# Mutating a nanobody against a DsrE family protein

The target is a small protein of the DsrE family, and the sequence here may be a single domain of it. The site spans helices, strands and connecting loops, and is rich in aspartate and glutamate, with some nonpolar side chains among them.

Target sequence: MSGTADSDVDSLGIVLETADPERAWNAFRLGITALEDGKDVSVFLLGEGVEAEEITDHDEFDVRARMEAFDEAGGQLLACGTCLEIRNSEGSDVCPVSTMSDLLDVVTTSDRVLTIG

The binder is a nanobody of 124 residues that meets the site mainly through its CDR3 loop, with further contacts from CDR1 and CDR2.

Starting nanobody: QVQLVESGGGLVQAGGSLRLSCAASERKANFQYMGWFRQAPGKEREFVAAIARRDGSTDYADSVKGRFTISRDNNKNTISLQMNSLKPEDTAVYYCAATRLPIPPLTERRARHWGQGTQVTVSS

Backbone model:
């Protein structure tokens, strides 16, 4: 729809800080929608959010399926390494372990950043 | 809408050189990574080289290291690929690709902005 000069948002960063199934599911739905709209999108899992990839086969909110669709569509998915270590988790191939420096890059280079907690 | 436009392709003898260029459109383009992929007949598209906007760091496929040099010009939205010591196996359509994503690597899946491609043919 938009192709005008009044819309300069071409990249979106989403910081996911919750493992609530519905909220995490919607974070990836937004990410996928933004990718379909032609934007470049990063999702960074922080704090409890690093647990979101373990939400599988949920009756209504299959977060893992949405994460995989996001990755397949070209989204960049990142997870806080320290947050995973605190939880004795190694992360996954879909969501590579990342650093606070990576989060800073997401925050400072994305046209818009939002947090879902 | 930003478009990537390649130029510089053509026919060249083995051992020769060719320089490809890629320019982004007039719109403000804040690509964090730009680079080149290529697709030879009957093969999957493969990564060739990429350059970061922020610090100019480069990455190359093993098959082209030492022969190809990616650079950016005075405008960070324009890149070049200098191809030296060309071999028949370098024959392919070369695609310019870019992303605004801040974290490397530049992969085909995450490079969501593509040019039309330019043909490079290296004859023996």
């Amino acid at each position: 729809m938009s192709g005008t000069a009044d819309s300069d948002v071409d990249s979106l960063g989403i910081v996911l800080e919750t493992a609530d199934p519905e909220r995490a599911w919607n974070a990836f739905r937004l990410g996928i929608t933004a990718l379909e709209d032609g934007k470049d999108v990063s999702v960074f899992l922080l704090g409890e959010g690093v647990e979101a990839e373990e939400i599988t086969d949920h009756d209504e909110f299959d977060v893992r399926a949405r994460m995989e669709a996001f990755d397949e569509a070209g989204g960049q998915l990142l997870a806080c390494g320290t947050c995973l270590e605190i939880r004795n988790s190694e992360g996954s191939d879909v969501c590579p372990v990342s650093t606070m420096s990576d989060l800073l890059d997401v925050v400072t280079t994305s046209d818009r950043v939002l947090t879902i907690g | 809408q930003v478009q990537l436009v390649e130029s510089g392709g053509g026919l060249v003898q083995a051992g020769g050189s060719l320089r490809l260029s890629c320019a982004a459109s007039e719109r403000k383009a804040n690509f964090q990574y730009m680079g080149w992929f290529r697709q030879a007949p009957g093969k999957e598209r493969e990564f060739v080289a990429a350059i970061a906007r922020r610090d100019g760091s480069t990455d190359y496929a093993d098959s082209v290291k030492g022969r190809f040099t990616i650079s950016r010009d005075n405008n960070k939205n324009t890149i070049s690929l200098q191809m030296n010591s060309l071999k028949p196996e370098d024959t392919a359509v070369y695609y310019c690709a870019a992303t605004r994503l801040p974290i490397p690597p530049l992969t085909e899946r995450r490079a969501r902005h593509w040019g039309q491609g330019t043909q490079v043919t290296v004859s023996s």

Residues are numbered sequentially along each chain, without an antibody numbering scheme. Nothing here was tested at the bench: all structures and changes in binding are computed. Each candidate is made from the running best and compared with it.

## R54K

The nanobody's R54, in CDR2, forms a salt bridge with the target's D105. Does it matter whether arginine or lysine supplies the charge?

Predicted affinity is about the same, and the starting design remains the running best. K54 keeps the salt bridge, which suggests that either positive side chain will serve.

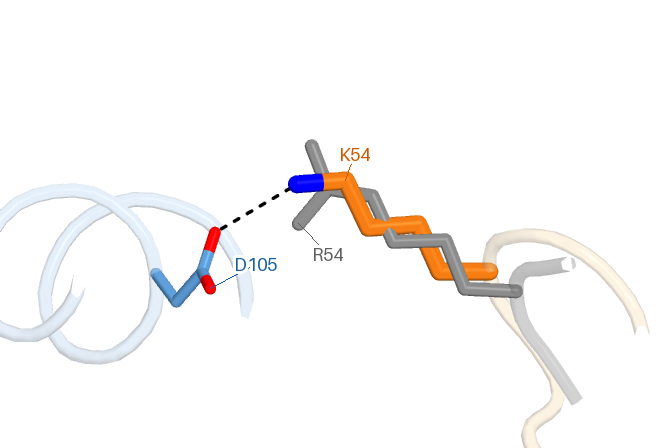
R54K beside the target's D105, with the old side chain in gray, the new one in orange and target residues in blue. These views use one predicted model apiece and draw its polar contacts as dashes; the text follows the consensus of the predictions, so the two can differ.

## L101T

In CDR3, L101 rests against the target's D40, V41 and Q76. What happens when a smaller, more polar threonine takes its place?

The mutation is predicted to strengthen binding, and this candidate becomes the running best. T101 touches the same residues. Elsewhere, the nanobody's P102 gains contact with the target's T109, while its R100 and R110 lose salt bridges to the target's D10 and D71. Threonine's compact, branched shape may suit this partly polar spot and let the loop settle differently.

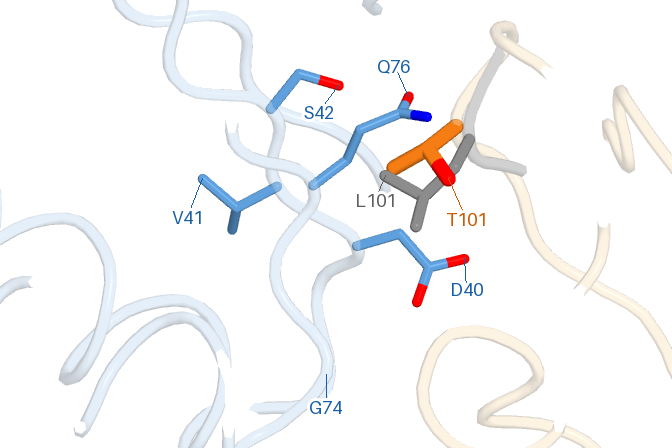
L101T with the target's D40, V41, S42, G74 and Q76.

## N30S and R109Y

N30, in CDR1, only grazes the target's T109 and D111. R109, in CDR3, lies against the target's D71 and E72, forming a salt bridge with D71. How does the nanobody fare with serine and tyrosine in these places?

It is a far poorer predicted binder, with no reliable placement on the target. Losing a positive charge beside acidic residues is a plausible cause, but this candidate cannot separate the two mutations.

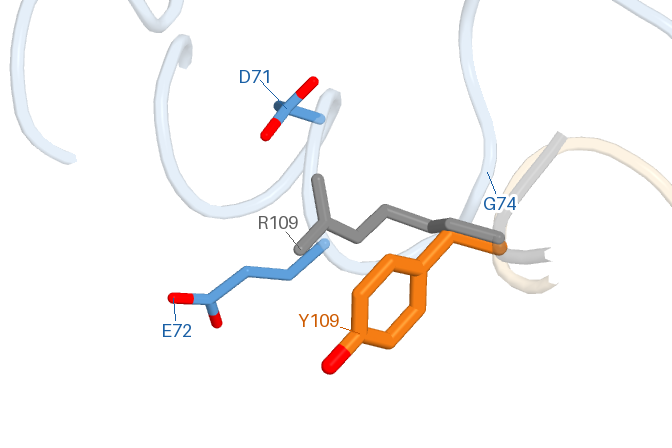
R109Y with the target's D71, E72 and G74.

## R112Q

R112, in CDR3, hydrogen-bonds to the target's backbone at L35, K39 and A73, leans on L35 and G74, and forms a salt bridge with D40. Can glutamine, also a hydrogen-bond donor, do this job?

Predicted affinity decreases sharply, and no dependable binding pose emerges. Glutamine is shorter and neutral, so it probably cannot span those backbone oxygens, and it offers D40 no opposite charge.

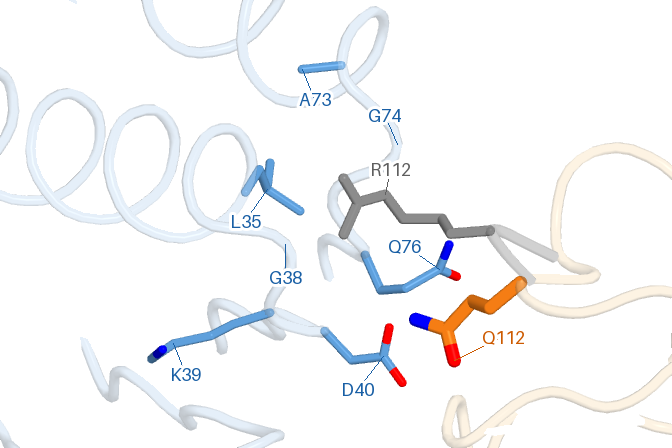
R112Q with the target's L35, G38, K39, D40, A73, G74 and Q76.

## N30L and R112S

This candidate puts leucine at N30, on the fringe near the target's T109 and D111, and serine at R112, which links the target's D40 and nearby backbone. What does the pair do?

Together they are predicted to weaken binding greatly, leaving the nanobody's position uncertain. Given the glutamine result, removing R112 could be explanation enough, though leucine's share is unknown.

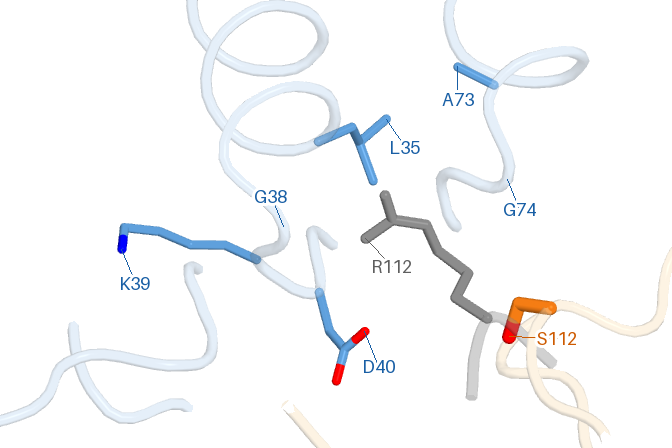
R112S with the target's L35, G38, K39, D40, A73 and G74.

## P104V

P104, in CDR3, makes only glancing contact with the target's Q76. Does exchanging its rigid ring for valine make a difference?

Predicted binding hardly changes, so the running best stands. V104 sits against Q76 and makes a backbone hydrogen bond to it, but the nanobody's R110 loses contact with Q76 and its P102 with the target's T109. The gains and losses may cancel.

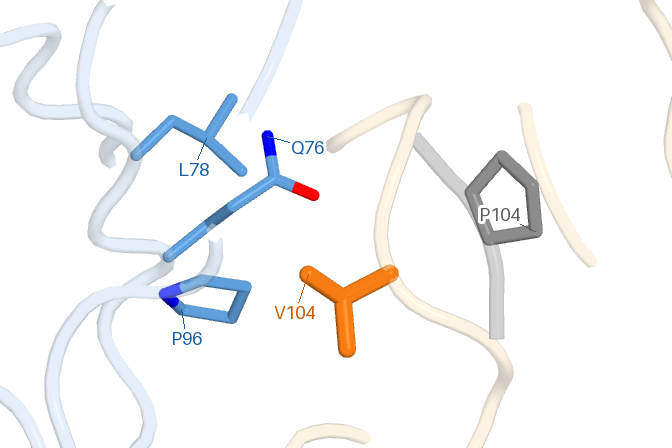
P104V with the target's Q76, L78 and P96.

## P102T

Another CDR3 proline, P102, nestles against the target's D105, V106 and T109. How does threonine do here?

The candidate is a much poorer predicted binder, and its pose cannot be trusted. Proline probably both fits this surface and holds the loop in shape, whereas threonine frees the backbone and brings a hydroxyl toward the nonpolar V106.

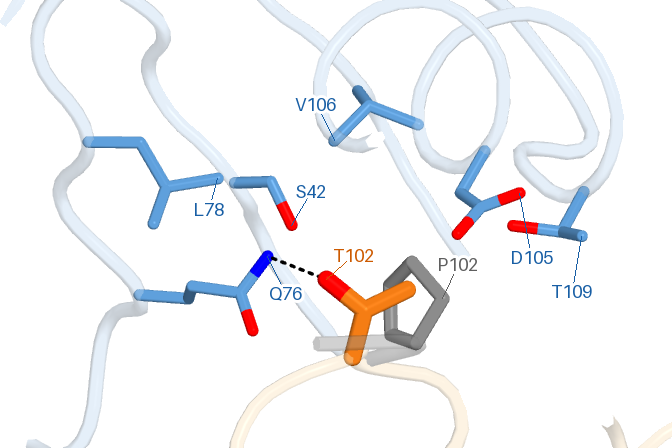
P102T with the target's S42, Q76, L78, D105, V106 and T109.

## R109Y

Tyrosine again replaces the nanobody's R109, which contacts the target's E72 and pairs with D71, but now N30 is untouched. What does this mutation do alone?

Predicted affinity decreases. Y109 still lies against D71, but the salt bridge and the E72 contact are gone, so this acidic patch seems to prefer a positive charge. The drop is smaller than with N30S included, hinting that serine contributed to that earlier result.

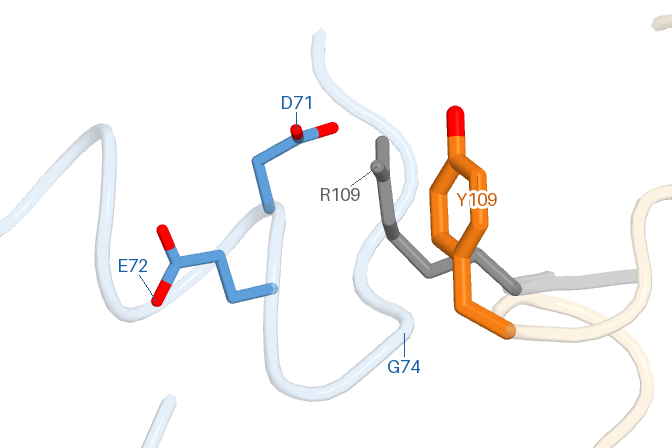
R109Y with the target's D71, E72 and G74.

## R100N

R100, in CDR3, lies along the target's D10, S11 and D40, holding D40 through a salt bridge and a backbone hydrogen bond. What if it becomes asparagine?

The change is predicted to weaken binding. N100 keeps the backbone bond and adds a side-chain hydrogen bond to D40, but loses the salt bridge and no longer reaches D10 or S11. A short, neutral group appears to replace arginine only in part.

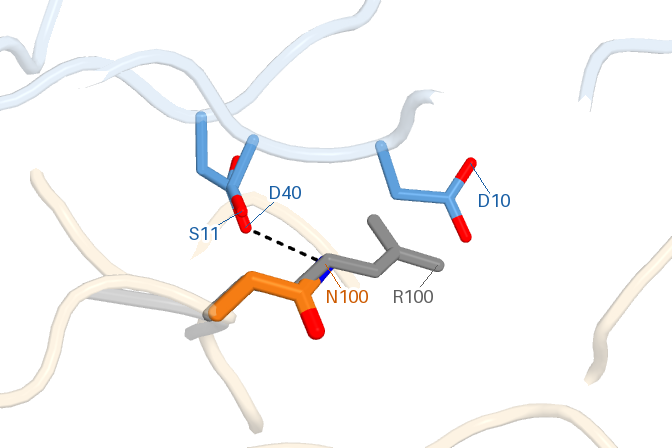
R100N with the target's D10, S11 and D40.

## T101D and R109G

The nanobody's T101 touches the target's D40, V41 and Q76, while its R109 meets D71 and E72. How do aspartate at 101 and glycine at 109 affect the interface?

Predicted affinity decreases steeply, and no convincing complex forms in the model. Aspartate would put a negative charge beside D40, and glycine removes the salt bridge to D71. Either or both could be responsible.

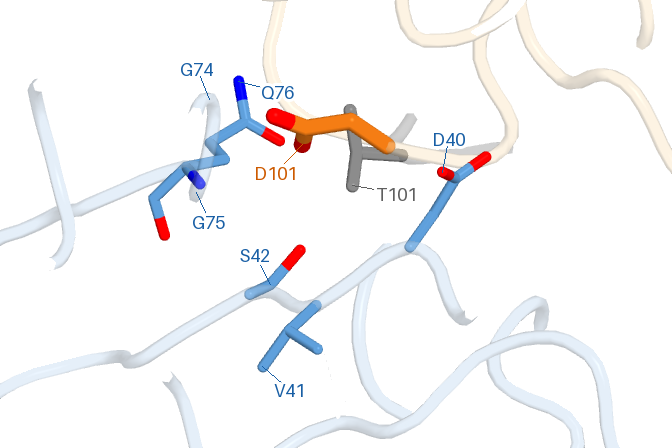
T101D, with the variant laid onto the earlier design's pose, beside the target's D40, V41, S42, G74, G75 and Q76.

## R100N and R112K

Both of these CDR3 arginines form salt bridges with the target's D40, and R112 also bonds to the target's backbone. What follows when asparagine at 100 is combined with lysine, which keeps the charge at 112?

This is a far poorer predicted binder, without a well-defined pose. R100N alone cost less, so lysine seems to add to the damage, at least in this pairing. Its amino group probably cannot reproduce the spread of hydrogen bonds from arginine's broad, flat tip.

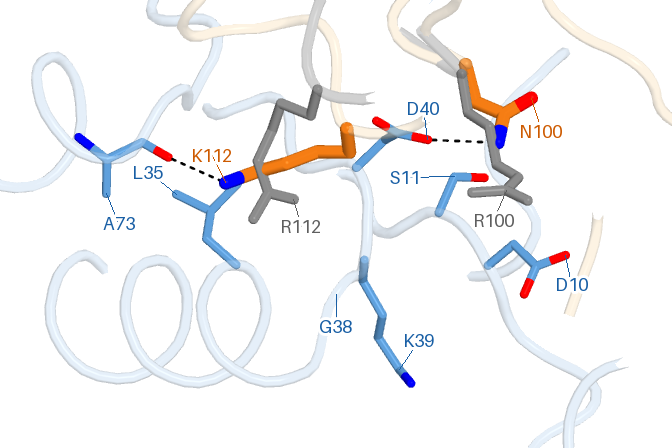
R112K and R100N with the target's D10, S11, L35, G38, K39, D40 and A73.

## T101A

The nanobody's T101, set against the target's D40, V41 and Q76, is now trimmed to alanine. What does a still smaller side chain do?

It is predicted to weaken binding severely, and the model finds no secure placement. Since leucine and threonine both maintain the interface, alanine may simply be too small to fill the space.

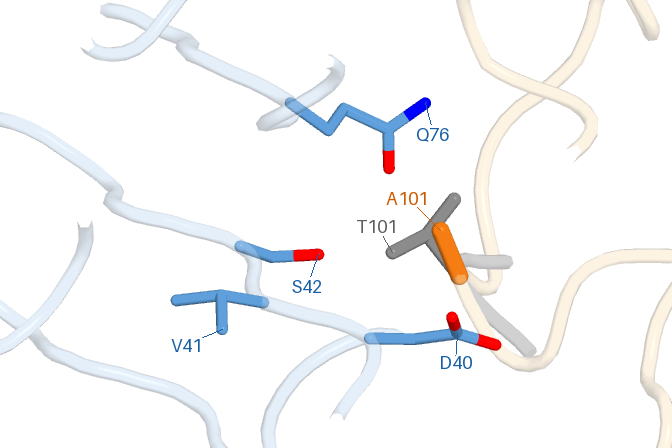
T101A with the target's D40, V41, S42 and Q76.

## T99H

T99, near the base of CDR3, just brushes the target's D40. What does a histidine ring do in this position?

Predicted affinity decreases greatly, with no trustworthy pose. So light a contact does not explain the loss; the ring may crowd the loop and displace its neighbours.

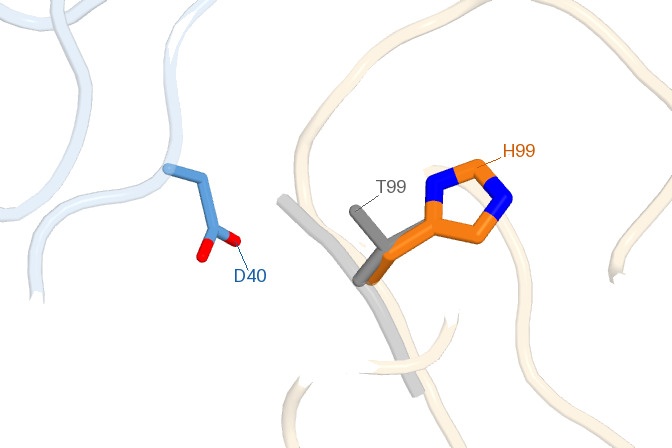
T99H with the target's D40.

## R110G

In the running best, the nanobody's R110 rests on the target's Q76 and makes no salt bridge. What happens when glycine removes the side chain?

The candidate is a poorer predicted binder. G110 loses Q76 and only skims the target's G74, while the nanobody's I103 loses contact with the target's D105. Lost packing and a looser loop may both contribute.

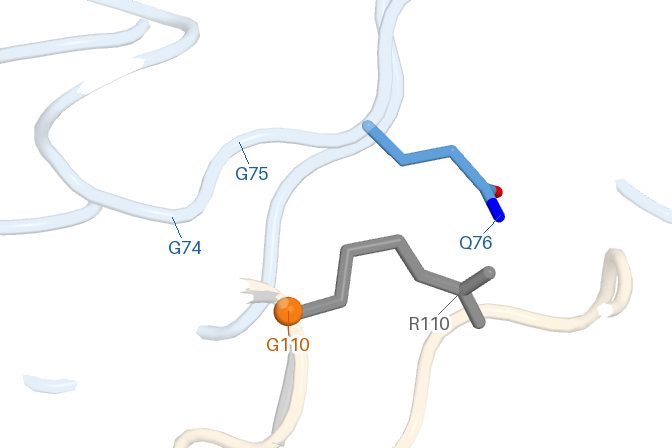
R110G with the target's G74, G75 and Q76.

## N30R

The nanobody's N30 sits at the rim, scarcely meeting the target's T109 and D111. Does a positive charge near that aspartate change anything?

Predicted affinity stays roughly level, and the running best is retained. R30 makes no lasting contact with the target, so the extra charge apparently finds no partner.

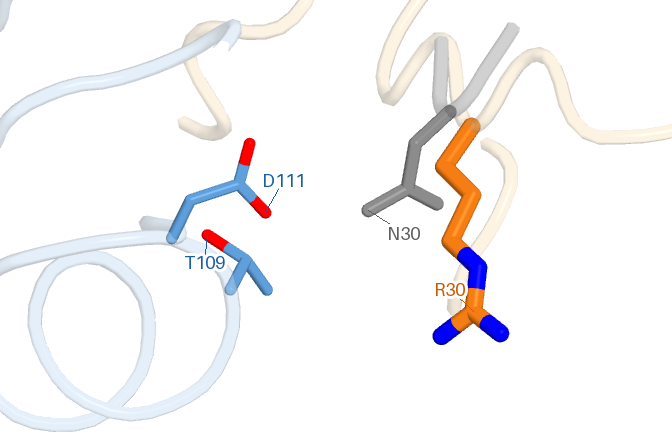
N30R with the target's T109 and D111.

## K28E and R54K

K28, in CDR1, forms a salt bridge with the target's D8, and R54, in CDR2, forms one with D105. What comes of reversing the first charge while swapping the second to lysine?

The pair is predicted to strengthen binding and is carried into the running best. E28 has no persistent target contact. K54 keeps its salt bridge and now also packs against D105, and the nanobody's R109 gains a hydrogen bond to the backbone of the target's D71. R54K alone made little difference, which might point to K28E, but that test preceded L101T and K28E is never tried alone. The contacts do not explain why giving up a salt bridge would help.

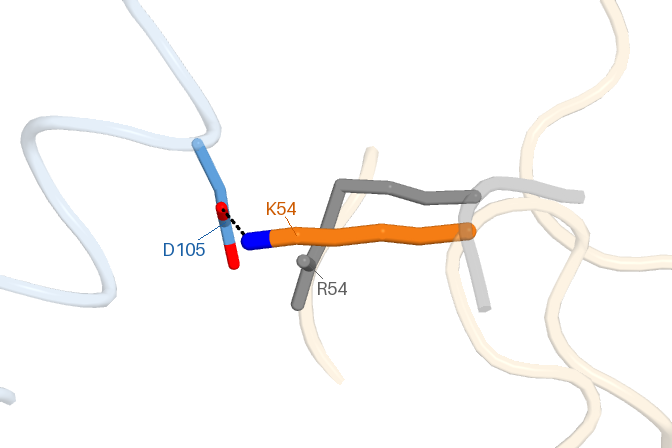
R54K with the target's D105.

## Y33I

The nanobody's Y33, in CDR1, has no regular contact with the target. Does replacing it with isoleucine matter?

Predicted affinity increases, making this candidate the running best. I33 also stays clear of the target, while the nanobody's R110 gains a hydrogen bond to the target's Q76. The effect is probably indirect, perhaps through how CDR3 sits against the rest of the nanobody.

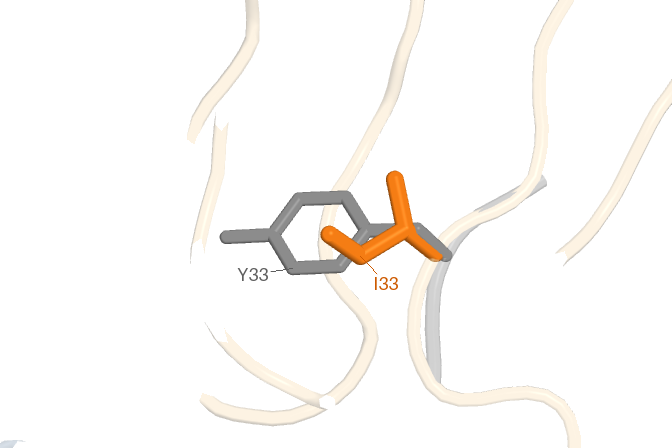
Y33I, with no target residue close enough to be drawn.

## What this target wants

The best design overall carries K28E, Y33I, R54K and L101T. It is a far better predicted binder than the start, and its interface is modelled with confidence.

Final nanobody: QVQLVESGGGLVQAGGSLRLSCAASEREANFQIMGWFRQAPGKEREFVAAIARKDGSTDYADSVKGRFTISRDNNKNTISLQMNSLKPEDTAVYYCAATRTPIPPLTERRARHWGQGTQVTVSS

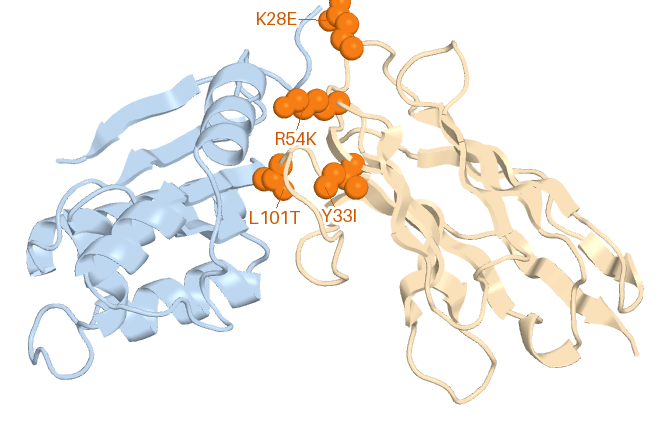
The whole final complex, with the target in pale blue, the nanobody in pale orange and side chains that differ from the start as orange spheres.

The predictions favor a CDR3 that brings arginines to this acidic surface. The nanobody's R112 appears especially important, joining the target's D40 to nearby backbone oxygens. R100 also pairs with D40, R109 pairs with the target's D71, and R110 lies on its Q76. In CDR2, either lysine or arginine at 54 can meet the target's D105.

Alongside these charges, the predictions favor a close fit: threonine at the nanobody's 101 against the target's V41 and Q76, proline at 102 against V106, and a small residue such as threonine at 99. The nanobody's I103, on the target's Q76 and L78, and H113, bonded to D40, also take part but were never varied. Valine is tolerated at 104, and away from the contacts the predictions prefer isoleucine to tyrosine at 33.

They argue against replacing those CDR3 arginines, shrinking 101 to alanine, exchanging P102 for threonine or putting a ring at 99, and they suggest caution with an acid at 101. A salt bridge or hydrogen bond alone guarantees nothing: some are lost as predicted affinity rises, and others are gained to no effect.